# Substitutions in a minibinder against a host attachment protein

The target is a host attachment protein from Rhodobacterales.

Target sequence: MKTLRTLYLLASEEDFRLLRTDEPQLKVLAHRKADDFADVAYRYPSEQSHNHGGPGAPGFDTGATANKTEQERIRFARHIVETLQDEWSTGNHDRIVIAAGPKLLGQLRDEMPAGLHAHVAAELHKDLMKIPLHDLSAHFADVSVSATGP

Starting binder: SMDYAEDIIRDLIALLRSELEEEGNADEEELERIYRALRRAAREAAAKGEDYVDVRLGGGSVRIRLREPEDQ

Computed backbone of the complex, before any changes:
């Protein structure tokens, strides 16, 4: 019997986990938080504020604040994809399953090389990291099947 | 094929179970209902010759590949 090894990515705007099958459960391979990456939050002033007045004096920060959240998502997604790619390359996995909210999932697809994306077998468009896990069954209790492509 | 899709669905259920067990709140009846819903949708889409199925589950959605990639 061929046992396929699935690499799982659970990602939110604030952290991500990589897991693999380790019967009867899943084994955490990596768990990283966006806040653990200094270069995501504020290490690149040109991306955050364009370095308008040097450190600590951002001059005209209103536009930079709006771009900050988008830039943080892009930068975090790159770290997630880099971590995923590294694990894919070294861990002898057969397929990928991703769970993330729609905006982050879209960004992850944009960052993934086509060769890596080709191994994604399923996407769960739901930020499991935002929902208290004891409430997940309530979210799935009202399961309804819609036609594809609503 | 449905064998491929069913394996992927089991992977999704394993992921959900793992998250629920971390909080000590795994509910196998809910997981079984989710499994059956995903399997039913995958069978309907596969019968139509679709390569993917999109399923809405409460406040989220799931996309499942129904065919193994052939040239990768």
């Amino acid at each position: 019997m061929k046992t396929l090894r699935t690499l799982y990515l659970l990602a939110s705007e604030e952290d991500f986990r990589l897991l693999r099958t380790d019967e009867p459960q899943l084994k955490v391979l990596a768990h990283r938080k966006a806040d653990d990456f200094a270069d995501v939050a504020y290490r690149y002033p040109s991306e955050q504020s364009h370095n308008h007045g040097g450190p600590g004096a951002p001059g005209f920060d209103t536009g930079a604040t709006a771009n900050k959240t988008e830039q943080e998502r892009i930068r975090f997604a790159r770290h997630i994809v880099e971590t995923l790619q590294d694990e894919w390359s070294t861990g002898n996995h057969d397929r990928i399953v991703i769970a993330a909210g729609p905006k982050l999932l879209g960004q992850l697809r944009d960052e993934m090389p086509a060769g890596l994306h080709a191994h994604v077998a399923a996407e769960l468009h739901k930020d499991l990291m935002k929902i208290p896990l004891h409430d997940l069954s309530a979210h799935f209790a009202d399961v309804s099947v819609s036609a594809t492509g609503p | 094929s449905m064998d491929y899709a069913e394996d992927i669905i089991r992977d999704l259920i394993a992921l959900l179970r793992s998250e629920l067990e971390e909080e000590g709140n795994a509910d196998e009846e809910e997981l079984e209902r989710i499994y059956r819903a995903l399997r039913r949708a995958a069978r309907e889409a596969a019968a139509k010759g679709e390569d993917y199925v999109d399923v809405r589950l409460g406040g989220g959605s799931v996309r499942i590949r129904l065919r193994e990639p052939e040239d990768q």

All structures and binding effects described here come from computation rather than measurement.

## Trial 1

With the starting binder as the reference, what does changing its Asp11 to Phe do?

Result: The modelled interface holds about level, so the reference stays. On the first helix, Asp11 hydrogen-bonds to target Thr6 and Tyr8 and forms a salt bridge with Arg95. In a different pose, Phe lies against target Tyr8 and Phe140, perhaps an even trade.

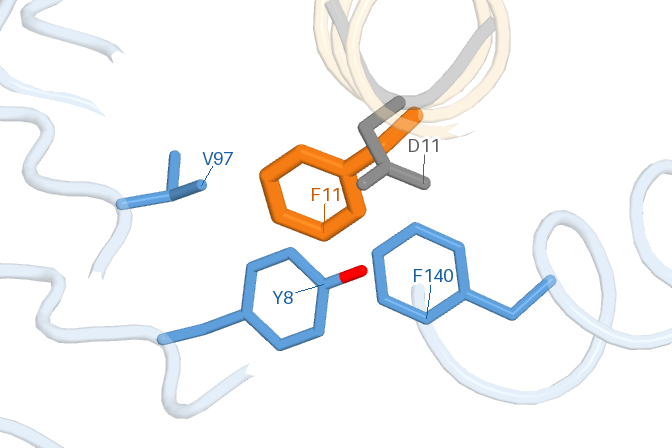
Asp11 (gray, overlaid on the new pose) to Phe (orange), with target Tyr8 and Phe140 (blue). In every panel, a dashed line is a polar contact in that particular model; the text goes by what most predictions agree on, which may be fewer bonds.

## Trial 2

How does the binder fare with Ile8 to Trp, in the same helix?

Result: The modelled interface deteriorates sharply. Ile8 rests against target Arg95 and Ala121, whereas Trp yields no reliable pose. Its rings may be too bulky.

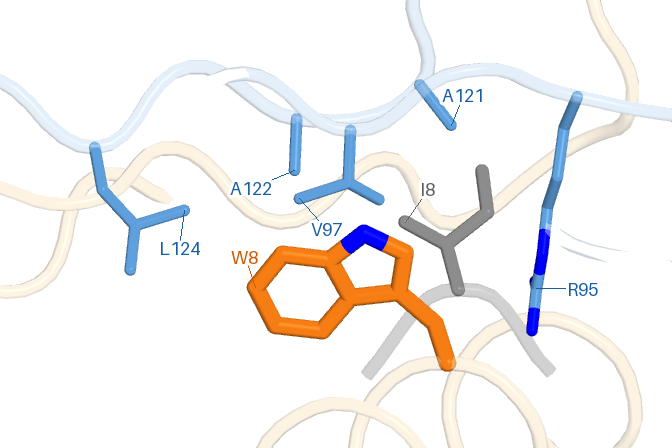
Ile8 to Trp, with target Arg95 and Ala121.

## Trial 3

What follows from binder Asn25 to Asp, in a loop, plus Arg65 to Ser, in the second strand?

Result: Together they make the modelled interface deteriorate. Asp25 loses contact with target His134. Ser65 keeps the backbone pairing with target Ala121 but lacks arginine's hydrogen bonds to the Ala118 and Val120 backbone. Either loss could matter.

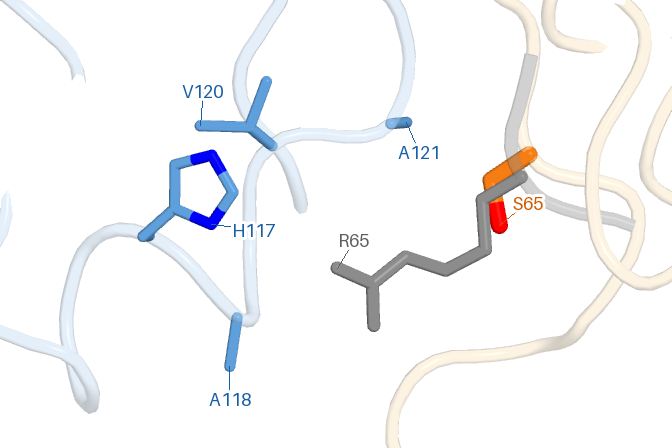
Arg65 to Ser, with target Ala118, Val120 and Ala121.

## Trial 4

What does Asp7 to Asn do in the binder's first helix?

Result: The modelled interface deteriorates. Asp7 only grazes target Arg95, while Asn7 makes a backbone hydrogen bond with it. Losing a negative charge near that arginine may outweigh the new bond.

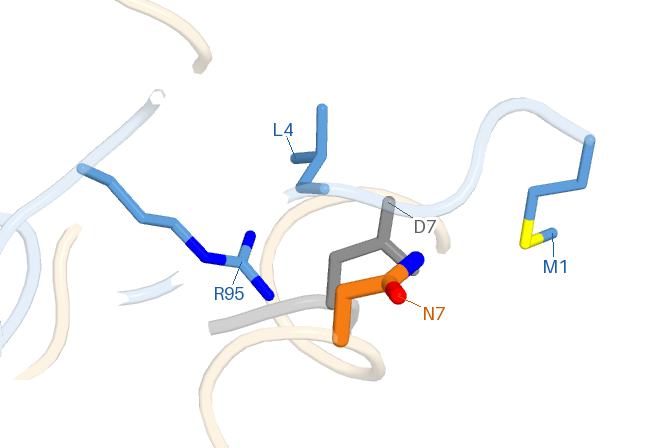
Asp7 to Asn, with target Leu4 and Arg95.

## Trial 5

How do binder Ile8 to Tyr and Leu15 to Met fare together?

Result: The modelled interface deteriorates greatly. In the reference, Ile8 meets target Arg95 and Ala121, and Leu15 meets target Tyr8 and Leu10. The variant cannot be placed with confidence. A ring at position 8 is again suspect, but Met may contribute.

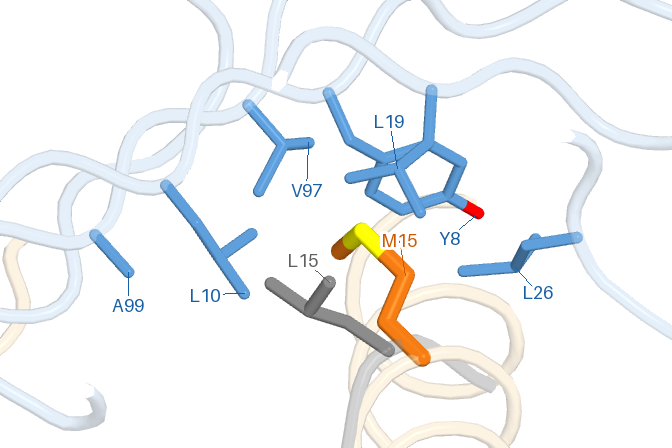
Leu15 to Met, overlaid on the earlier pose, with target Tyr8 and Leu10.

## Trial 6

What happens with Ala41 to Gly, in the binder's second helix?

Result: Little changes in the modelled interface. Contact with target Val145 dwindles without the methyl group, while binder Asp54 gains a possibly compensating backbone hydrogen bond with target Ser146.

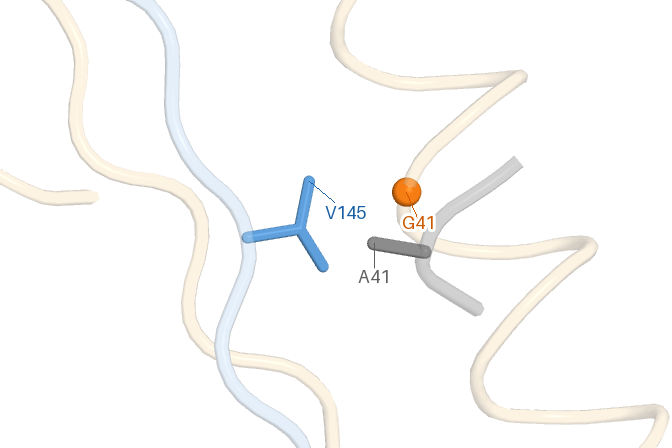
Ala41 to Gly, with target Val145.

## Trial 7

What is the effect of binder Ile8 to His?

Result: The modelled interface deteriorates severely. Packing against target Arg95 and Ala121 gives way to an uncertain pose. As with Trp and Tyr, a ring seems to fit poorly here.

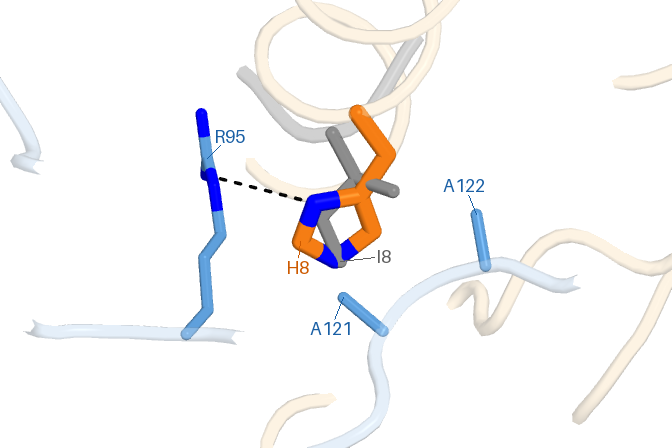
Ile8 to His, with target Arg95 and Ala121.

## Trial 8

What comes of Glu21 to Arg, a charge reversal in the binder's first helix?

Result: The modelled interface improves, and this design becomes the reference. Both side chains merely brush target Gln25, so the contacts do not explain the gain.

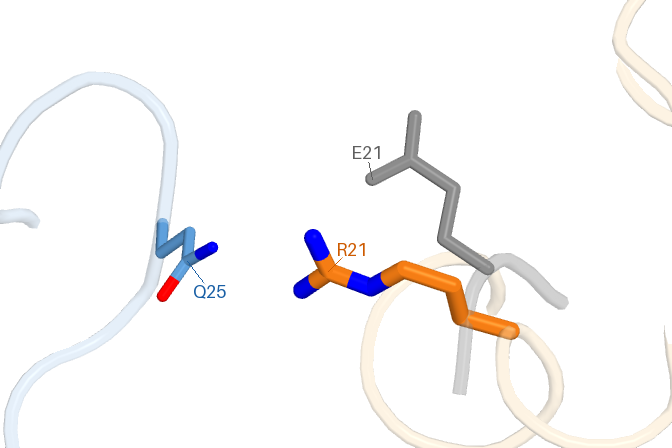
Glu21 to Arg, with target Gln25.

## Trial 9

How does Ile64 to Arg fare in the binder's second strand?

Result: The modelled interface deteriorates markedly. Ile64 lightly touches target Ala121 and Ala122, and Arg leaves no dependable pose. Those faint contacts explain little, though a long, charged side chain might disturb the binder's own packing.

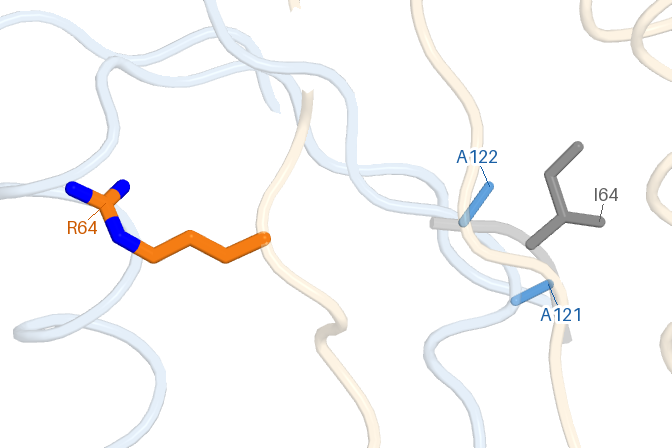
Ile64 to Arg, overlaid on the earlier pose, with target Ala121 and Ala122.

## Trial 10

What does binder Gly60 to Ala do in that strand?

Result: With this substitution the modelled interface improves, making a new reference. Gly60 scarcely reaches target Leu128, whereas Ala packs against target Lys126. The methyl group may help by adding contact or by stiffening the backbone.

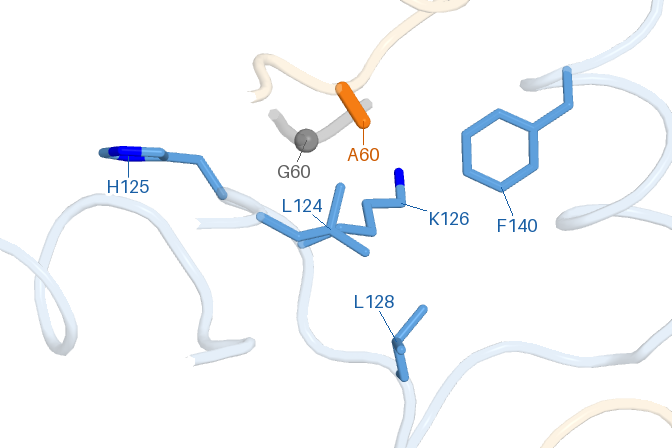
Gly60 to Ala, with target Lys126 and Leu128.

## Trial 11

What about Val62 to Asn, in the same strand, with Asp71 to Gln near the binder's end?

Result: The modelled interface deteriorates steeply. Val62 skims target Glu123 and Leu124, while Asn meets Leu124 and hydrogen-bonds to the target's His125 backbone. The pose shifts, and binder Asp11 loses target Thr6. Position 71 makes no lasting contact either way, so Asn is the likelier cause, though it is not tested alone.

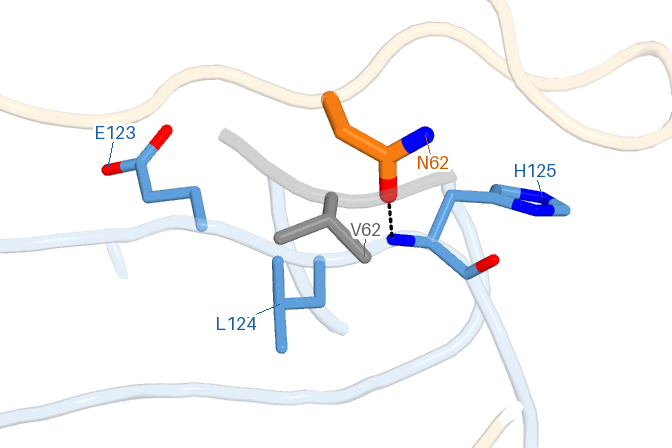
Val62 to Asn, with target Glu123, Leu124 and His125.

## Trial 12

How does the binder respond to Glu44 to Arg, in its second helix, plus Leu57 to Asp, in its first strand?

Result: The modelled interface deteriorates. Leu57 sits against target Phe140 and Val143, but Asp meets His139 in a shifted pose. Arg44 adds only a faint contact with target Val145. Lost hydrophobic packing is a plausible cause, although the two substitutions cannot be separated.

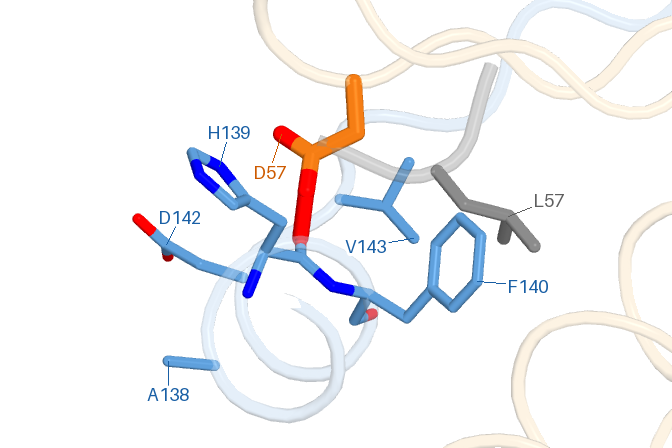
Leu57 to Asp, with target His139, Phe140 and Val143.

## Trial 13

What follows from binder Asp7 to Ser together with Arg56 to Asp, in the first strand?

Result: The modelled interface comes out about even. Ser7 hydrogen-bonds to target Arg95, and Asp56 gives up light contacts with target Val143 through Val145. As the pose shifts, binder Asp11 loses target Thr6, while new first-helix packing against target Phe140 and Leu124 may compensate.

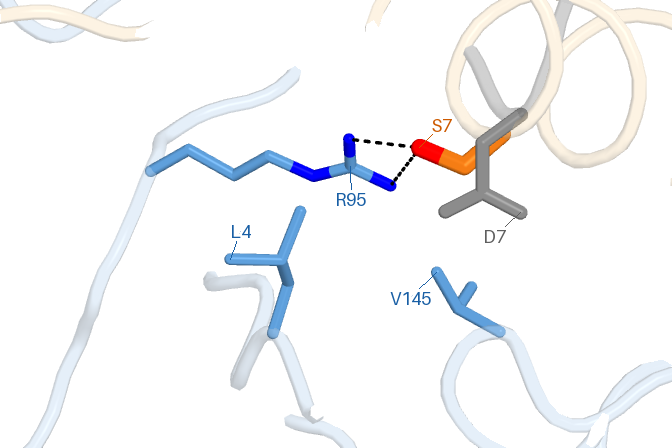
Asp7 to Ser, with the old binder overlaid on the new pose beside target Leu4 and Arg95.

## Trial 14

What do binder Ile8 to Val and Arg63 to His, in the second strand, do together?

Result: The modelled interface improves, and both substitutions enter the reference. Val8 touches target Arg95 and Ala121, where Ile8 in the preceding reference packs only against Ala121. Binder Leu12 gains target Val97. His63 keeps the backbone pairing with target Glu123 while removing a positive charge near target Arg109. Better fit, less repulsion or both could be responsible.

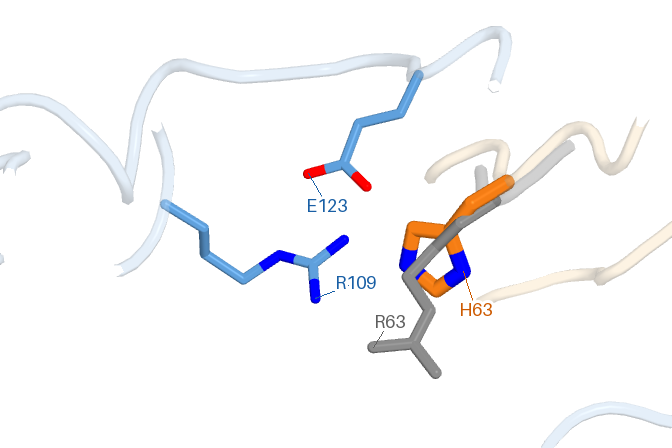
Arg63 to His, with target Arg109 and Glu123.

## Trial 15

What is the effect of Glu19 to Asp in the binder's first helix?

Result: The modelled interface deteriorates sharply. Glu19 lies against target Leu10 and forms a salt bridge with Arg17. Asp instead pairs with target Lys126 and Lys130 in a shifted pose, suggesting that reach matters as well as charge.

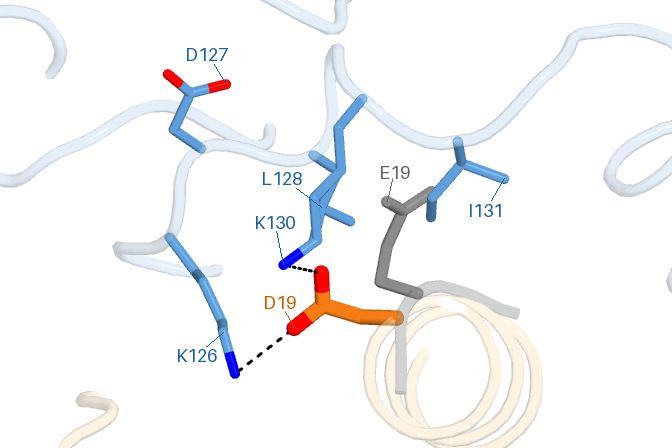
Glu19 to Asp, with the old binder overlaid on the new pose beside target Lys126 and Lys130.

## Trial 16

How does binder Leu12 to Gln fare in that helix?

Result: A large deterioration of the modelled interface follows. Leu12 contacts target Val97 and Ala122, but Gln keeps only Ala122, and the pose moves. A polar amide probably suits this nonpolar patch poorly.

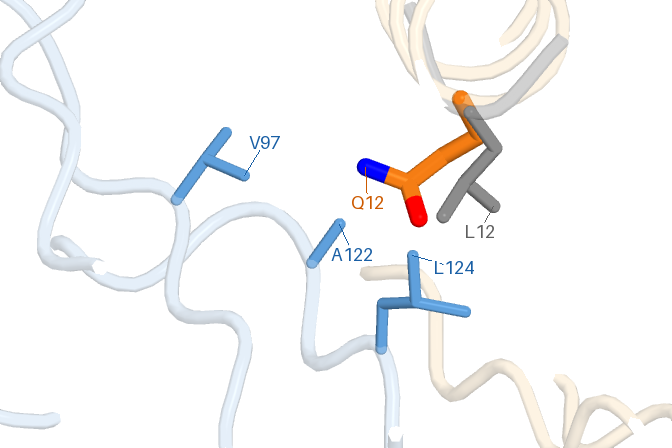
Leu12 to Gln, with the old binder overlaid on the new pose beside target Val97 and Ala122.

## Trial 17

What does Ala45 to Ser do in the binder's second helix?

Result: The modelled interface is essentially unchanged, and the reference stays. Neither residue touches the target consistently, which probably explains the tolerance.

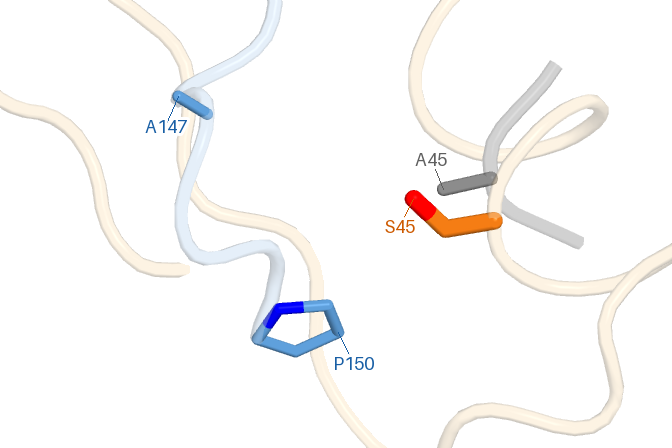
Ala45 to Ser, with target Ala147 and Pro150.

## Trial 18

What happens with Leu15 to Lys in the binder's first helix?

Result: The modelled interface deteriorates greatly. Leu15 nestles against target Tyr8 and Leu128, while Lys gives no trustworthy pose. Burying a charge there is probably costly.

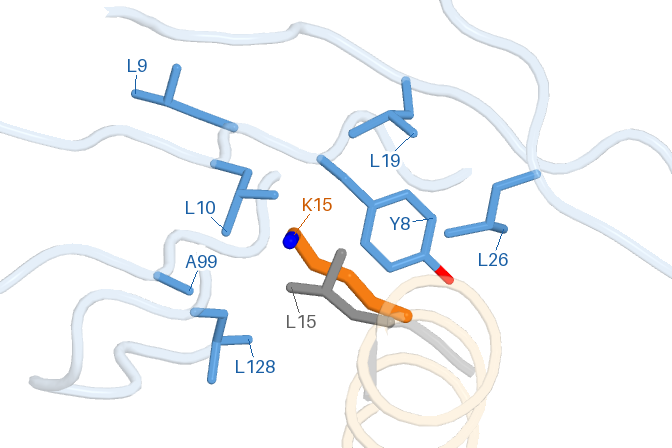
Leu15 to Lys, overlaid on the earlier pose, with target Tyr8 and Leu128.

## What the predictions favor

The best design comes from trial 14 and carries Ile8 to Val, Glu21 to Arg, Gly60 to Ala and Arg63 to His. Its modelled interface is confidently placed and greatly improved over the start.

Final binder: SMDYAEDVIRDLIALLRSELREEGNADEEELERIYRALRRAAREAAAKGEDYVDVRLGGASVHIRLREPEDQ

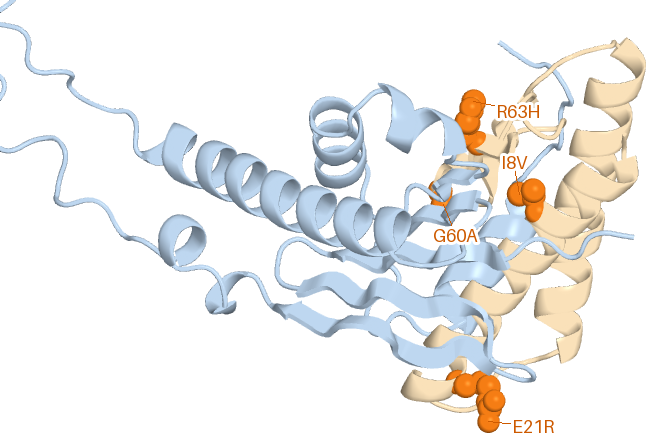
The final complex, with the target pale blue, the binder pale orange and the substituted side chains as orange spheres.

The predictions favor a first helix with an aliphatic face: Val8 against target Arg95 and Ala121, Leu12 against target Val97 and Ala122, and Leu15 against target Tyr8 and Leu128. Binder Glu19 and Glu22 form salt bridges with target Arg17, and Arg is favored at binder position 21 for reasons the contacts leave open.

The second strand pairs its backbone at positions 61, 63 and 65 with target His125, Glu123 and Ala121. Here the predictions favor Ala over Gly at binder position 60, nonpolar residues at 62 and 64, and possibly no positive charge at 63. Binder Ile34 and Leu57 cover target Phe140.

In the binder, the predictions argue against rings at position 8, Gln at 12, Lys at 15, a shorter acid at 19, Arg at 64 and Asn at 7. Paired substitutions also suggest, less firmly, avoiding polar side chains at 57 and 62 and keeping Asn25 and Arg65.